The target is a bacterial RecJ OB domain-containing protein.

Target sequence: MPELRIDLELGVGEITAELVRYLAHAGPFGIGNPTPVFALRGVRAGAVRAVGREASHLKLRLRDGDAQIDAIGFRMADSHGPVARGGEPLDAAVHLQEDQWNGRRRIQARLVDLRPAG

Starting minibinder sequence: MSQEEKVKRAKEVQKKLLEEIKDILKNPKLKKLVDDYAKAIAKAKTLEELLEALNKHRDKLEEISKGGDKEVKREVRRFLIVMLAFKIMIQSMR

Predicted structure:
């Protein structure tokens, strides 16, 4: 399996709007300037749902102690739904982004990968 | 953008972010490291020198983290995030 480049490991409680603002200074991201990938290790998933057209996207909440973050994995509902619902600790590789929904700004994780912890 | 303009912009962004995190950090060793790093950034004249300053001070930061408790490690991660953003910015300018 190809190795995924991890730029930094974070606790979920360290993910803030301030972090995303700091990262914006490094943008725009694209070819030649890849979006940073963060590892969230040993987290648990809750509120797991398939969403979007044909229920193809995986929406969930990642928890790390008292901290949590909403996450979405595009077209990952079938491939990663079972592992997300399994109840075991997980390692998540994510991009961090600000989401505007219903007039509010929130930090959301975009899943790059989701695997059993360890 | 010229090399000189790139260095100037990079310095301005990093300086601002360092000032912001210094107000948040509680650990005296980390506050001192912010100052030392800011001084090194200010003296750099090229993008390569900026990266060298970053790498040197990141190594010191990781050393402090290794000997620190949970709160120190959390503060180190905040500092590392500022350095990561800077590294990515410098690399995109090269």
């Amino acid at each position: 399996m190809p190795e995924l480049r991890i730029d930094l490991e974070l606790g979920v409680g360290e993910i803030t709007a301030e972090l995303v603002r700091y990262l914006a200074h490094a943008g725009p991201f694209g070819i030649g300037n890849p979006t940073p990938v963060f590892a969230l290790r040993g987290v648990r998933a809750g509120a797991v749902r398939a969403v979007g057209r044909e229920a193809s996207h995986l929406k969930l909440r990642l928890r790390d102690g008292d901290a949590q973050i909403d996450a979405i994995g595009f077209r990952m509902a079938d491939s990663h739904g079972p592992v997300a619902r399994g109840g075991e600790p997980l390692d998540a590789a994510v991009h961090l982004q600000e989401d505007q929904w219903n007039g509010r700004r929130r930090i959301q994780a975009r899943l790059v990968d989701l695997r059993p912890a360890g | 953008m010229s090399q000189e303009e790139k260095v100037k912009r990079a310095k301005e962004v990093q300086k601002k972010l360092l000032e912001e995190i210094k107000d948040i950090l509680k650990n005296p060793k980390l506050k001192k490291l912010v100052d030392d790093y800011a001084k090194a950034i200010a003296k750099a004249k090229t993008l390569e020198e900026l990266l060298e300053a970053l790498n040197k001070h990141r190594d010191k930061l990781e050393e402090i983290s290794k000997g620190g408790d949970k709160e120190v490690k959390r503060e180190v991660r905040r500092f590392l995030i500022v350095m990561l953003a800077f590294k990515i910015m410098i690399q995109s300018m090269r």

All structures and binding effects described here were predicted by computation, and none was measured.

## Mutant 1: positions 13, 21, 73 and 77

The binder received isoleucine in place of Val13 and valine in place of Ile21 in helix 1, with asparagine in place of Lys73 and histidine in place of Arg77 in helix 4. The starting design, the first incumbent, could not be placed reliably on the target, so the old residues had no assignable contacts.

In simulations of the complex, this mutant was predicted to bind about as favorably as the incumbent, which was kept. Its placement was just as uncertain, so no contacts could be interpreted.

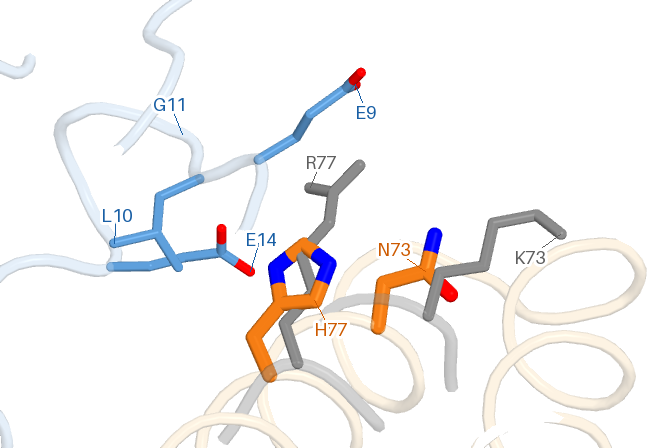
Binder substitutions Arg77 to histidine and Lys73 to asparagine near target Glu9, Leu10, Gly11 and Glu14, with old side chains gray, new ones orange and target residues blue. Dashes in these pictures mark polar contacts in a single prediction; only those that persist from model to model count as bonds in the text.

## Mutant 2: positions 20, 21, 77 and 88

Helix 1 took arginine in place of Glu20 and valine in place of Ile21, while helix 4 took glutamine in place of Arg77 and valine in place of Ile88. None of the old residues had a known partner.

For this mutant, predicted association was disfavored relative to the incumbent. No dependable binding mode emerged, and the loss could not be assigned to any one substitution.

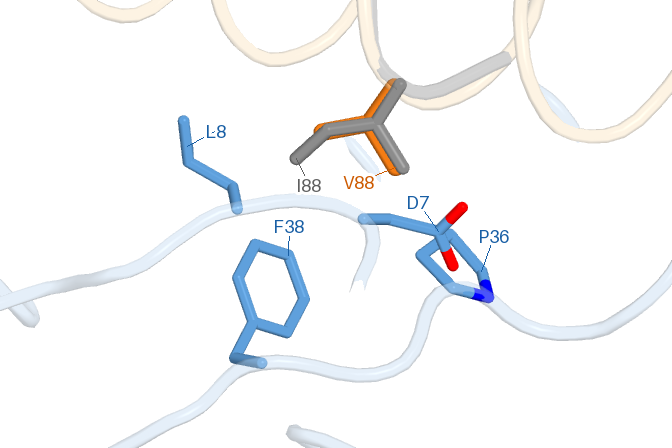
Valine in place of binder Ile88 near target Asp7, Leu8, Pro36 and Phe38, with the old binder laid onto the new pose.

## Mutant 3: positions 21, 31, 62 and 84

This mutant altered each of the binder's helices in turn: leucine in place of Ile21, arginine in place of Lys31, leucine in place of Glu62 and isoleucine in place of Leu84. The original contacts were again undefined.

Modelled binding was diminished, and the set was dropped. Apart from the lost charge at position 62, the changes were conservative, and the unresolved interface offered no explanation.

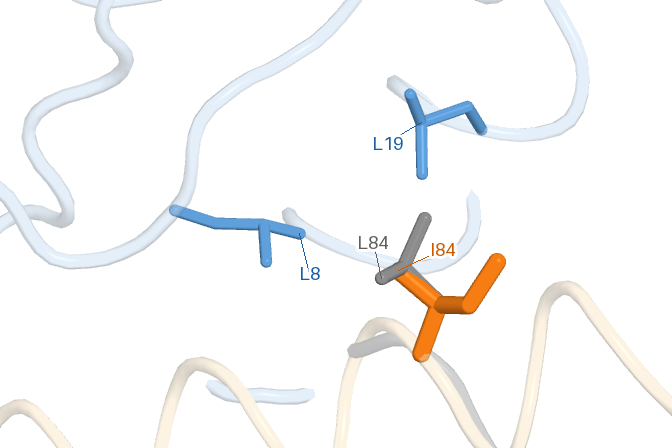
Isoleucine in place of binder Leu84 near target Leu8 and Leu19, with the old binder laid onto the new pose.

## Mutant 4: positions 20, 21, 81 and 84

Helix 1 carried alanine in place of Glu20 and valine in place of Ile21. Helix 4 carried serine in place of Ile81 and lysine in place of Leu84. What the old residues touched was unknown.

The mutant was predicted to bind less favorably than the incumbent and was discarded. Its orientation remained uncertain. Positions 81 and 84 lie a helical turn apart, so making both polar may have removed a useful hydrophobic patch, though the helix 1 changes could also have contributed.

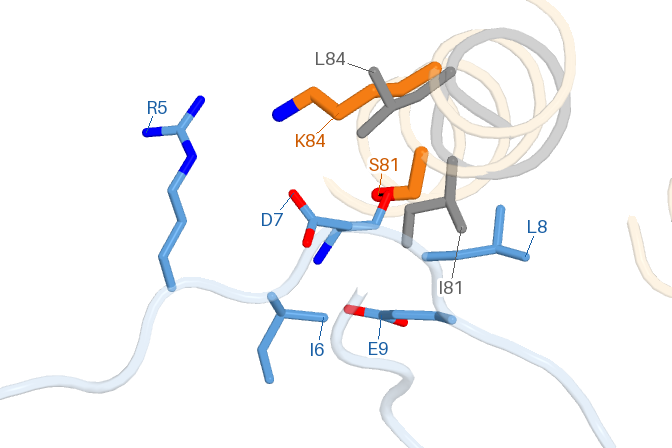
Serine in place of binder Ile81 and lysine in place of Leu84 near target Arg5 through Glu9, with the old binder laid onto the new pose.

## Mutant 5: position 20

Arginine in place of Glu20 reversed a charge on binder helix 1, at a residue with no established contact.

Association was predicted to be disfavored relative to the incumbent, so glutamate stayed. No reliable complex explained this, but the substitution may have contributed to the result for mutant 2.

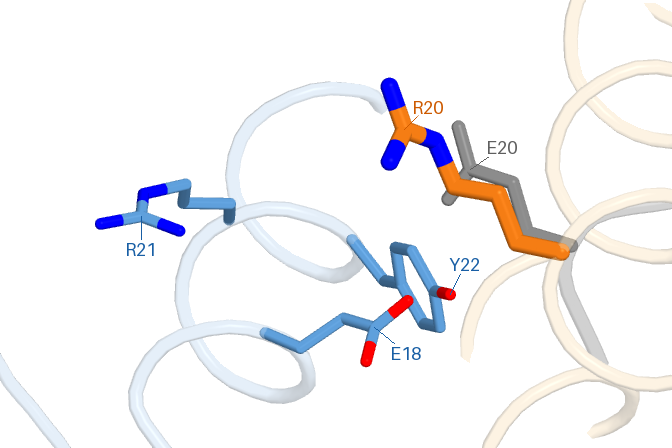
Arginine in place of binder Glu20 near target Glu18, Arg21 and Tyr22.

## Mutant 6: position 27

Aspartate in place of Asn27 added a negative charge to a binder loop with little change of shape. The asparagine had no identifiable partner.

Computed binding was essentially unaffected, and the incumbent stood. The binder still lacked a settled position on the target.

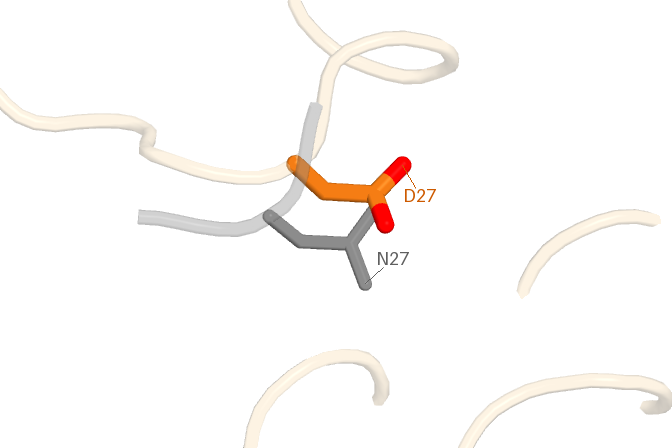
Aspartate in place of binder Asn27, with no target residue close enough to be drawn.

## Mutant 7: position 85

Phenylalanine in place of Ala85 put a large aromatic ring on binder helix 4, where the alanine's contacts were undetermined.

From simulations of the complex, the mutant was expected to bind less favorably than the incumbent, and it was set aside. The ring might have obstructed the helix's approach to the target, but no trustworthy structure confirmed this.

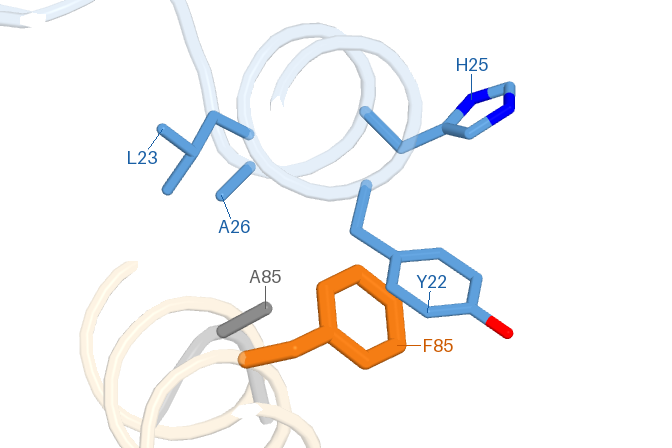
Phenylalanine in place of binder Ala85 near target Tyr22, Leu23, His25 and Ala26.

## Mutant 8: positions 84, 85, 88 and 92

One face of binder helix 4 received asparagine in place of Leu84, lysine in place of Ala85, asparagine in place of Ile88 and histidine in place of Ser92. No contacts could be assigned to the old residues.

Modelled association was disfavored, leaving the starting design as incumbent. The complex remained ill defined. As in mutant 4, lost hydrophobic surface on this helix was a plausible cause.

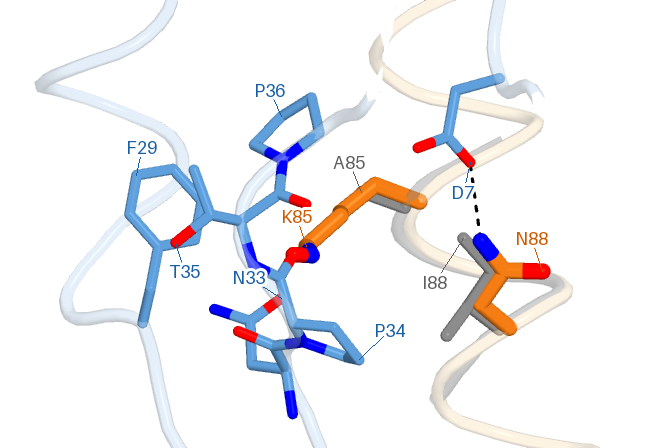
Lysine in place of binder Ala85 and asparagine in place of Ile88 near target Asp7, Phe29 and Asn33 through Pro36, with the old binder laid onto the new pose.

## Mutant 9: position 77

Glutamine in place of Arg77 put a shorter, neutral side chain on binder helix 4. The arginine had no defined partner.

Predicted binding was greatly enhanced, and this mutant became the incumbent. A credible interface appeared for the first time. Gln77 hydrogen-bonded to the backbone of target Glu9 and to target Glu14, against which it also packed. Further along the helix, binder Ile81 lay against target Leu19, Tyr22 and Leu23, and binder Ile88 against target Ala26 and Pro36.

The amide probably fitted this polar spot better than arginine's bulky guanidinium while still donating hydrogen bonds. Mutant 2 had contained the same substitution, so its companions there had apparently masked the benefit.

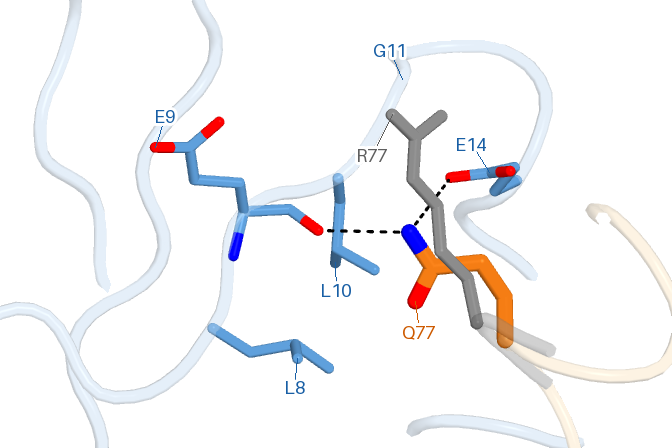
Glutamine in place of binder Arg77 near target Leu8, Glu9, Leu10, Gly11 and Glu14.

## Mutant 10: positions 21, 88, 89 and 92

The substitutions were leucine in place of Ile21, valine in place of Ile88, phenylalanine in place of Met89 and tryptophan in place of Ser92. Ile21 had touched target Tyr22, Ile88 target Ala26 and Pro36, Met89 target His25 and Ala26, and Ser92 target Asn33.

In simulations, the mutant was predicted to bind far less favorably than the incumbent, and it was rejected. The defined binding mode vanished. Two new aromatic rings may have crowded this end of the interface, but all four changes altered contact residues, and none could be singled out.

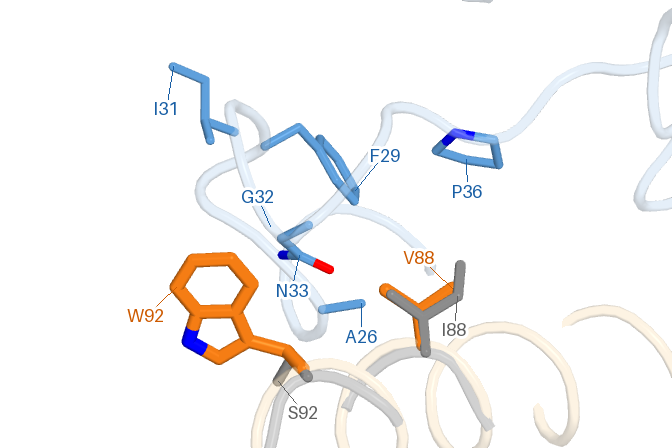
Tryptophan in place of binder Ser92 and valine in place of Ile88 near target Ala26, Phe29, Asn33 and Pro36, with the mutant laid onto the earlier design's pose.

## Mutant 11: position 21

Proline in place of Ile21 changed a residue of binder helix 1 that had rested against target Tyr22.

Predicted association was strongly disfavored relative to the incumbent, so isoleucine was retained. The binder could no longer be positioned with confidence. Proline lacks the backbone hydrogen that a helix uses for bonding, so it probably distorted helix 1 as well as giving up isoleucine's fit against the tyrosine.

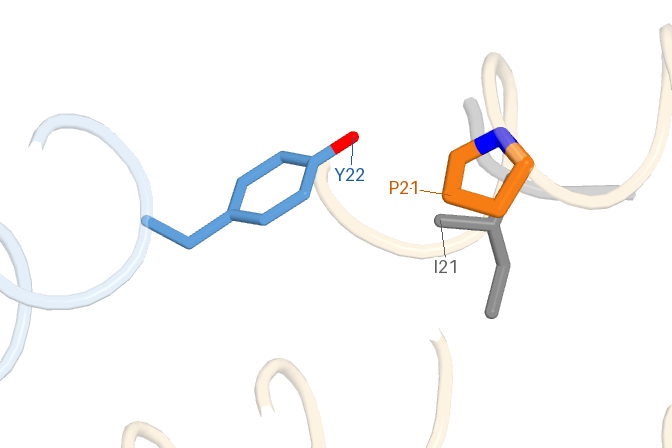
Proline in place of binder Ile21 near target Tyr22.

## Mutant 12: position 89

Isoleucine in place of Met89 put a shorter, branched side chain on binder helix 4, where methionine had reached target His25 and Ala26.

Computed binding was diminished, and methionine stayed. Ile89 touched only Ala26, and binder Leu84 lost target Leu23. A close approach of like charges, binder Glu20 and target Glu18, also disappeared, evidently without making up the loss. Methionine's reach and flexibility seemed to suit this site better.

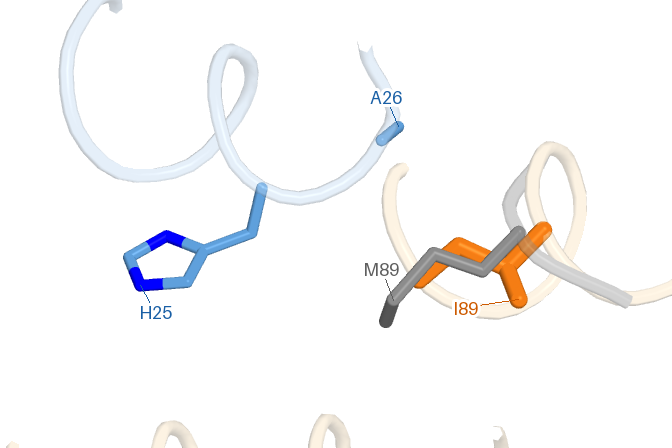
Isoleucine in place of binder Met89 near target His25 and Ala26.

## Mutant 13: position 80

Alanine in place of Leu80 shortened a helix 4 side chain that had packed against target Leu8.

The mutant was predicted to bind less favorably than the incumbent and was not kept. Ala80 only grazed Leu8, although binder Ile81 now reached it. Binder Gln77 lost its hydrogen bond to target Glu14, binder Leu84 lost target Leu23, and binder Met89 lost target His25. A methyl group was probably too small to cover Leu8 and keep the helix seated as before.

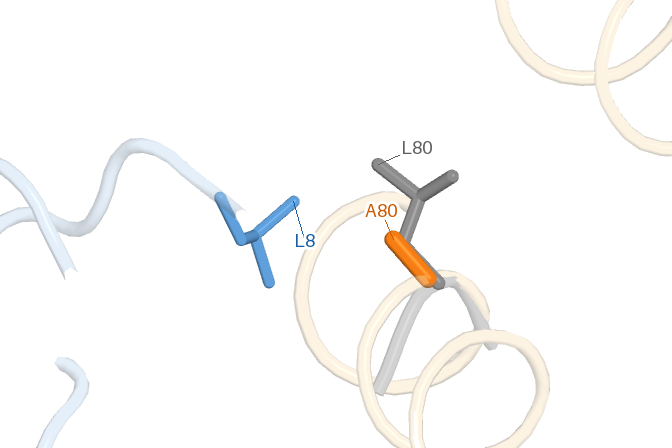
Alanine in place of binder Leu80 near target Leu8.

## Mutant 14: position 81

Valine in place of Ile81 removed one carbon from the helix 4 residue lying against target Leu19, Tyr22 and Leu23.

Modelled association was favored over the incumbent, and this mutant succeeded it, carrying Gln77 and Val81. Valine kept all three partners. Gln77 exchanged its earlier hydrogen bonds for one to the backbone of target Gly11 and gained packing against target Leu10. Binder Arg74 came against target Glu14, while binder Leu84 lost target Leu23. The smaller side chain may have let the helix settle more comfortably while still covering the hydrophobic patch.

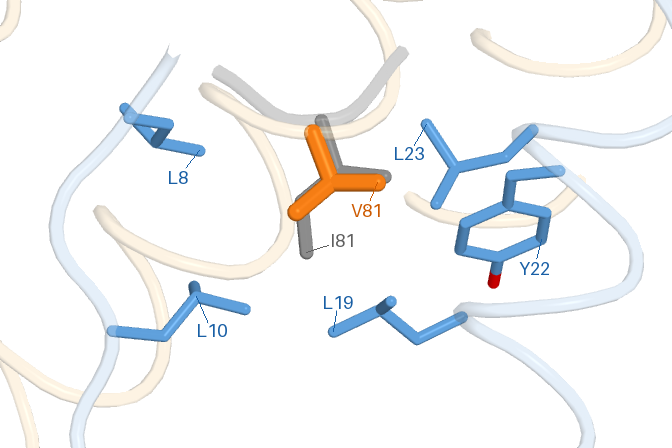
Valine in place of binder Ile81 near target Leu8, Leu10, Leu19, Tyr22 and Leu23.

## Mutant 15: positions 19, 77, 80 and 91

Helix 1 took lysine in place of Glu19. Helix 4 took lysine in place of Gln77, glutamine in place of Leu80 and asparagine in place of Gln91. Binder Glu19 and Gln91 had made no persistent target contact. Gln77 had touched target Leu10 and Glu14 and bonded to the Gly11 backbone, while Leu80 had covered target Leu8.

Predicted binding was enhanced, and all four substitutions passed into the new incumbent. Lys77 kept the packing against Leu10 and Glu14 and hydrogen-bonded to the backbone of target Glu9. Gln80 still covered Leu8, and binder Lys19 and Asn91 made no lasting contact. Binder Leu84 regained target Leu23, while binder Arg74 stopped packing against target Glu14.

Lysine's slender chain and terminal amine plausibly suited a site with both a leucine and acidic residues, and glutamine appeared long enough to stand in for leucine. The individual contributions were not separated.

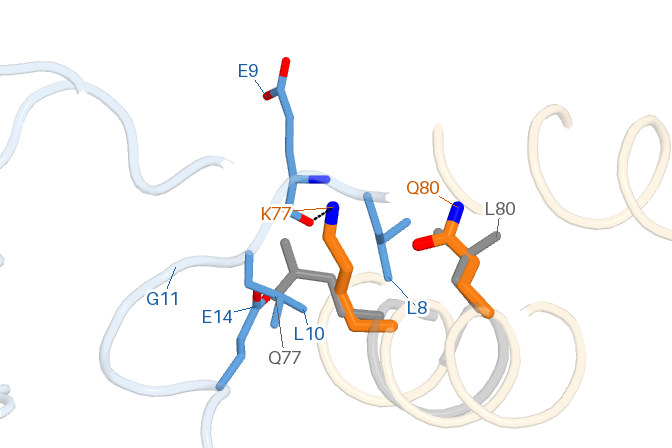
Lysine in place of binder Gln77 and glutamine in place of Leu80 near target Leu8, Glu9, Leu10, Gly11 and Glu14.

## Mutant 16: positions 74, 77, 80 and 84

Helix 4 received glycine in place of Arg74, leucine in place of Lys77, phenylalanine in place of Gln80 and phenylalanine in place of Leu84. Arg74 had hydrogen-bonded to the backbone of target Gly13, and Lys77 to that of target Glu9 while touching Leu10 and Glu14. Gln80 had met target Leu8, and Leu84 target Asp7, Leu23 and Phe38.

From simulations, the mutant was expected to bind far less favorably than the incumbent, which was retained. No reliable binding mode survived. Removing two hydrogen-bond donors, adding two bulky rings and introducing a helix-weakening glycine could each have contributed.

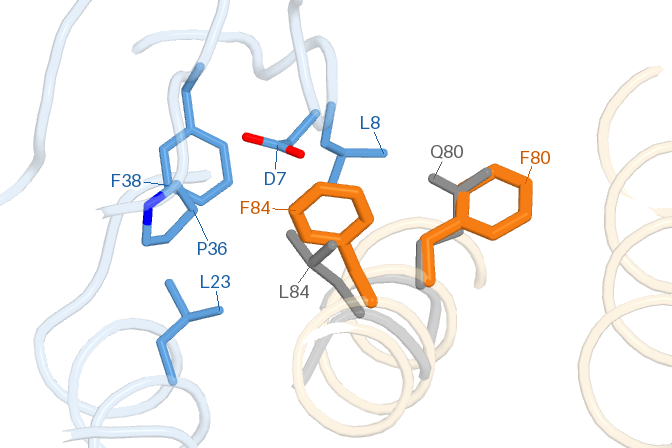
Phenylalanine in place of both binder Leu84 and Gln80 near target Asp7, Leu8, Leu23, Pro36 and Phe38, with the mutant laid onto the earlier design's pose.

## The best design

Mutant 15 was the best overall, with a confidently modelled interface and far more favorable predicted binding than the starting design. It differed from the start by Lys19, Lys77, Gln80, Val81 and Asn91.

Final sequence: MSQEEKVKRAKEVQKKLLKEIKDILKNPKLKKLVDDYAKAIAKAKTLEELLEALNKHRDKLEEISKGGDKEVKREVKRFQVVMLAFKIMINSMR

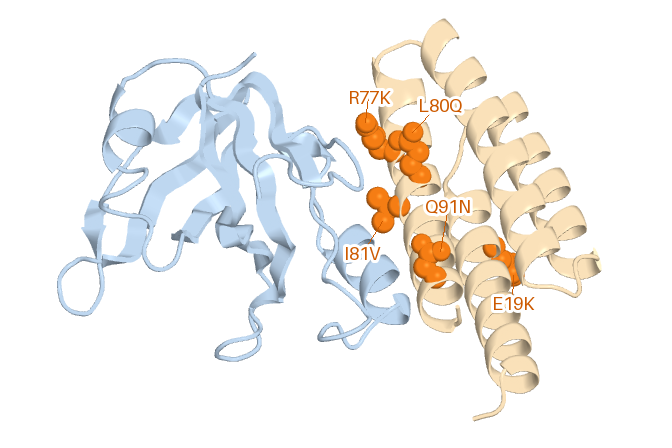
The whole final complex, with the target pale blue, the binder pale orange and side chains that differ from the start shown as orange spheres.

## What this target wants

The predictions favored a binder whose helix 4 carried most of the interface, beginning with a polar end. Position 77 was the clearest lever: glutamine, or lysine in the final combination, packed against target Glu14 and donated a hydrogen bond to the nearby target backbone. In the best design, binder Arg74 bonded to the backbone of target Gly13, and binder Arg78 formed a salt bridge with target Glu18 and packed against Leu19, though neither was tested alone.

Beyond that end, the models favored mostly aliphatic side chains of modest size. Binder Val81 covered target Leu19, Tyr22 and Leu23, and binder Val82 also met Tyr22. Binder Leu84 lay against target Asp7, Leu23 and Phe38, binder Ile88 against target Ala26 and Pro36, and binder Met89 against target Ala26. Position 80 appeared to need enough length to reach target Leu8, as leucine and glutamine did. Helix 1 supported the interface, with binder Val13, Leu17 and Ile21 covering target Tyr22 and His25 between them.

The predictions argued against proline at binder position 21, alanine at 80 and isoleucine at 89 and, less securely because no binding mode was resolved, against arginine at 20 and phenylalanine at 85. Combinations that put aromatic rings at 80 and 84 or at 89 and 92, or polar residues at 81, 84 and 88, were also disfavored, although those warnings applied to whole sets of substitutions.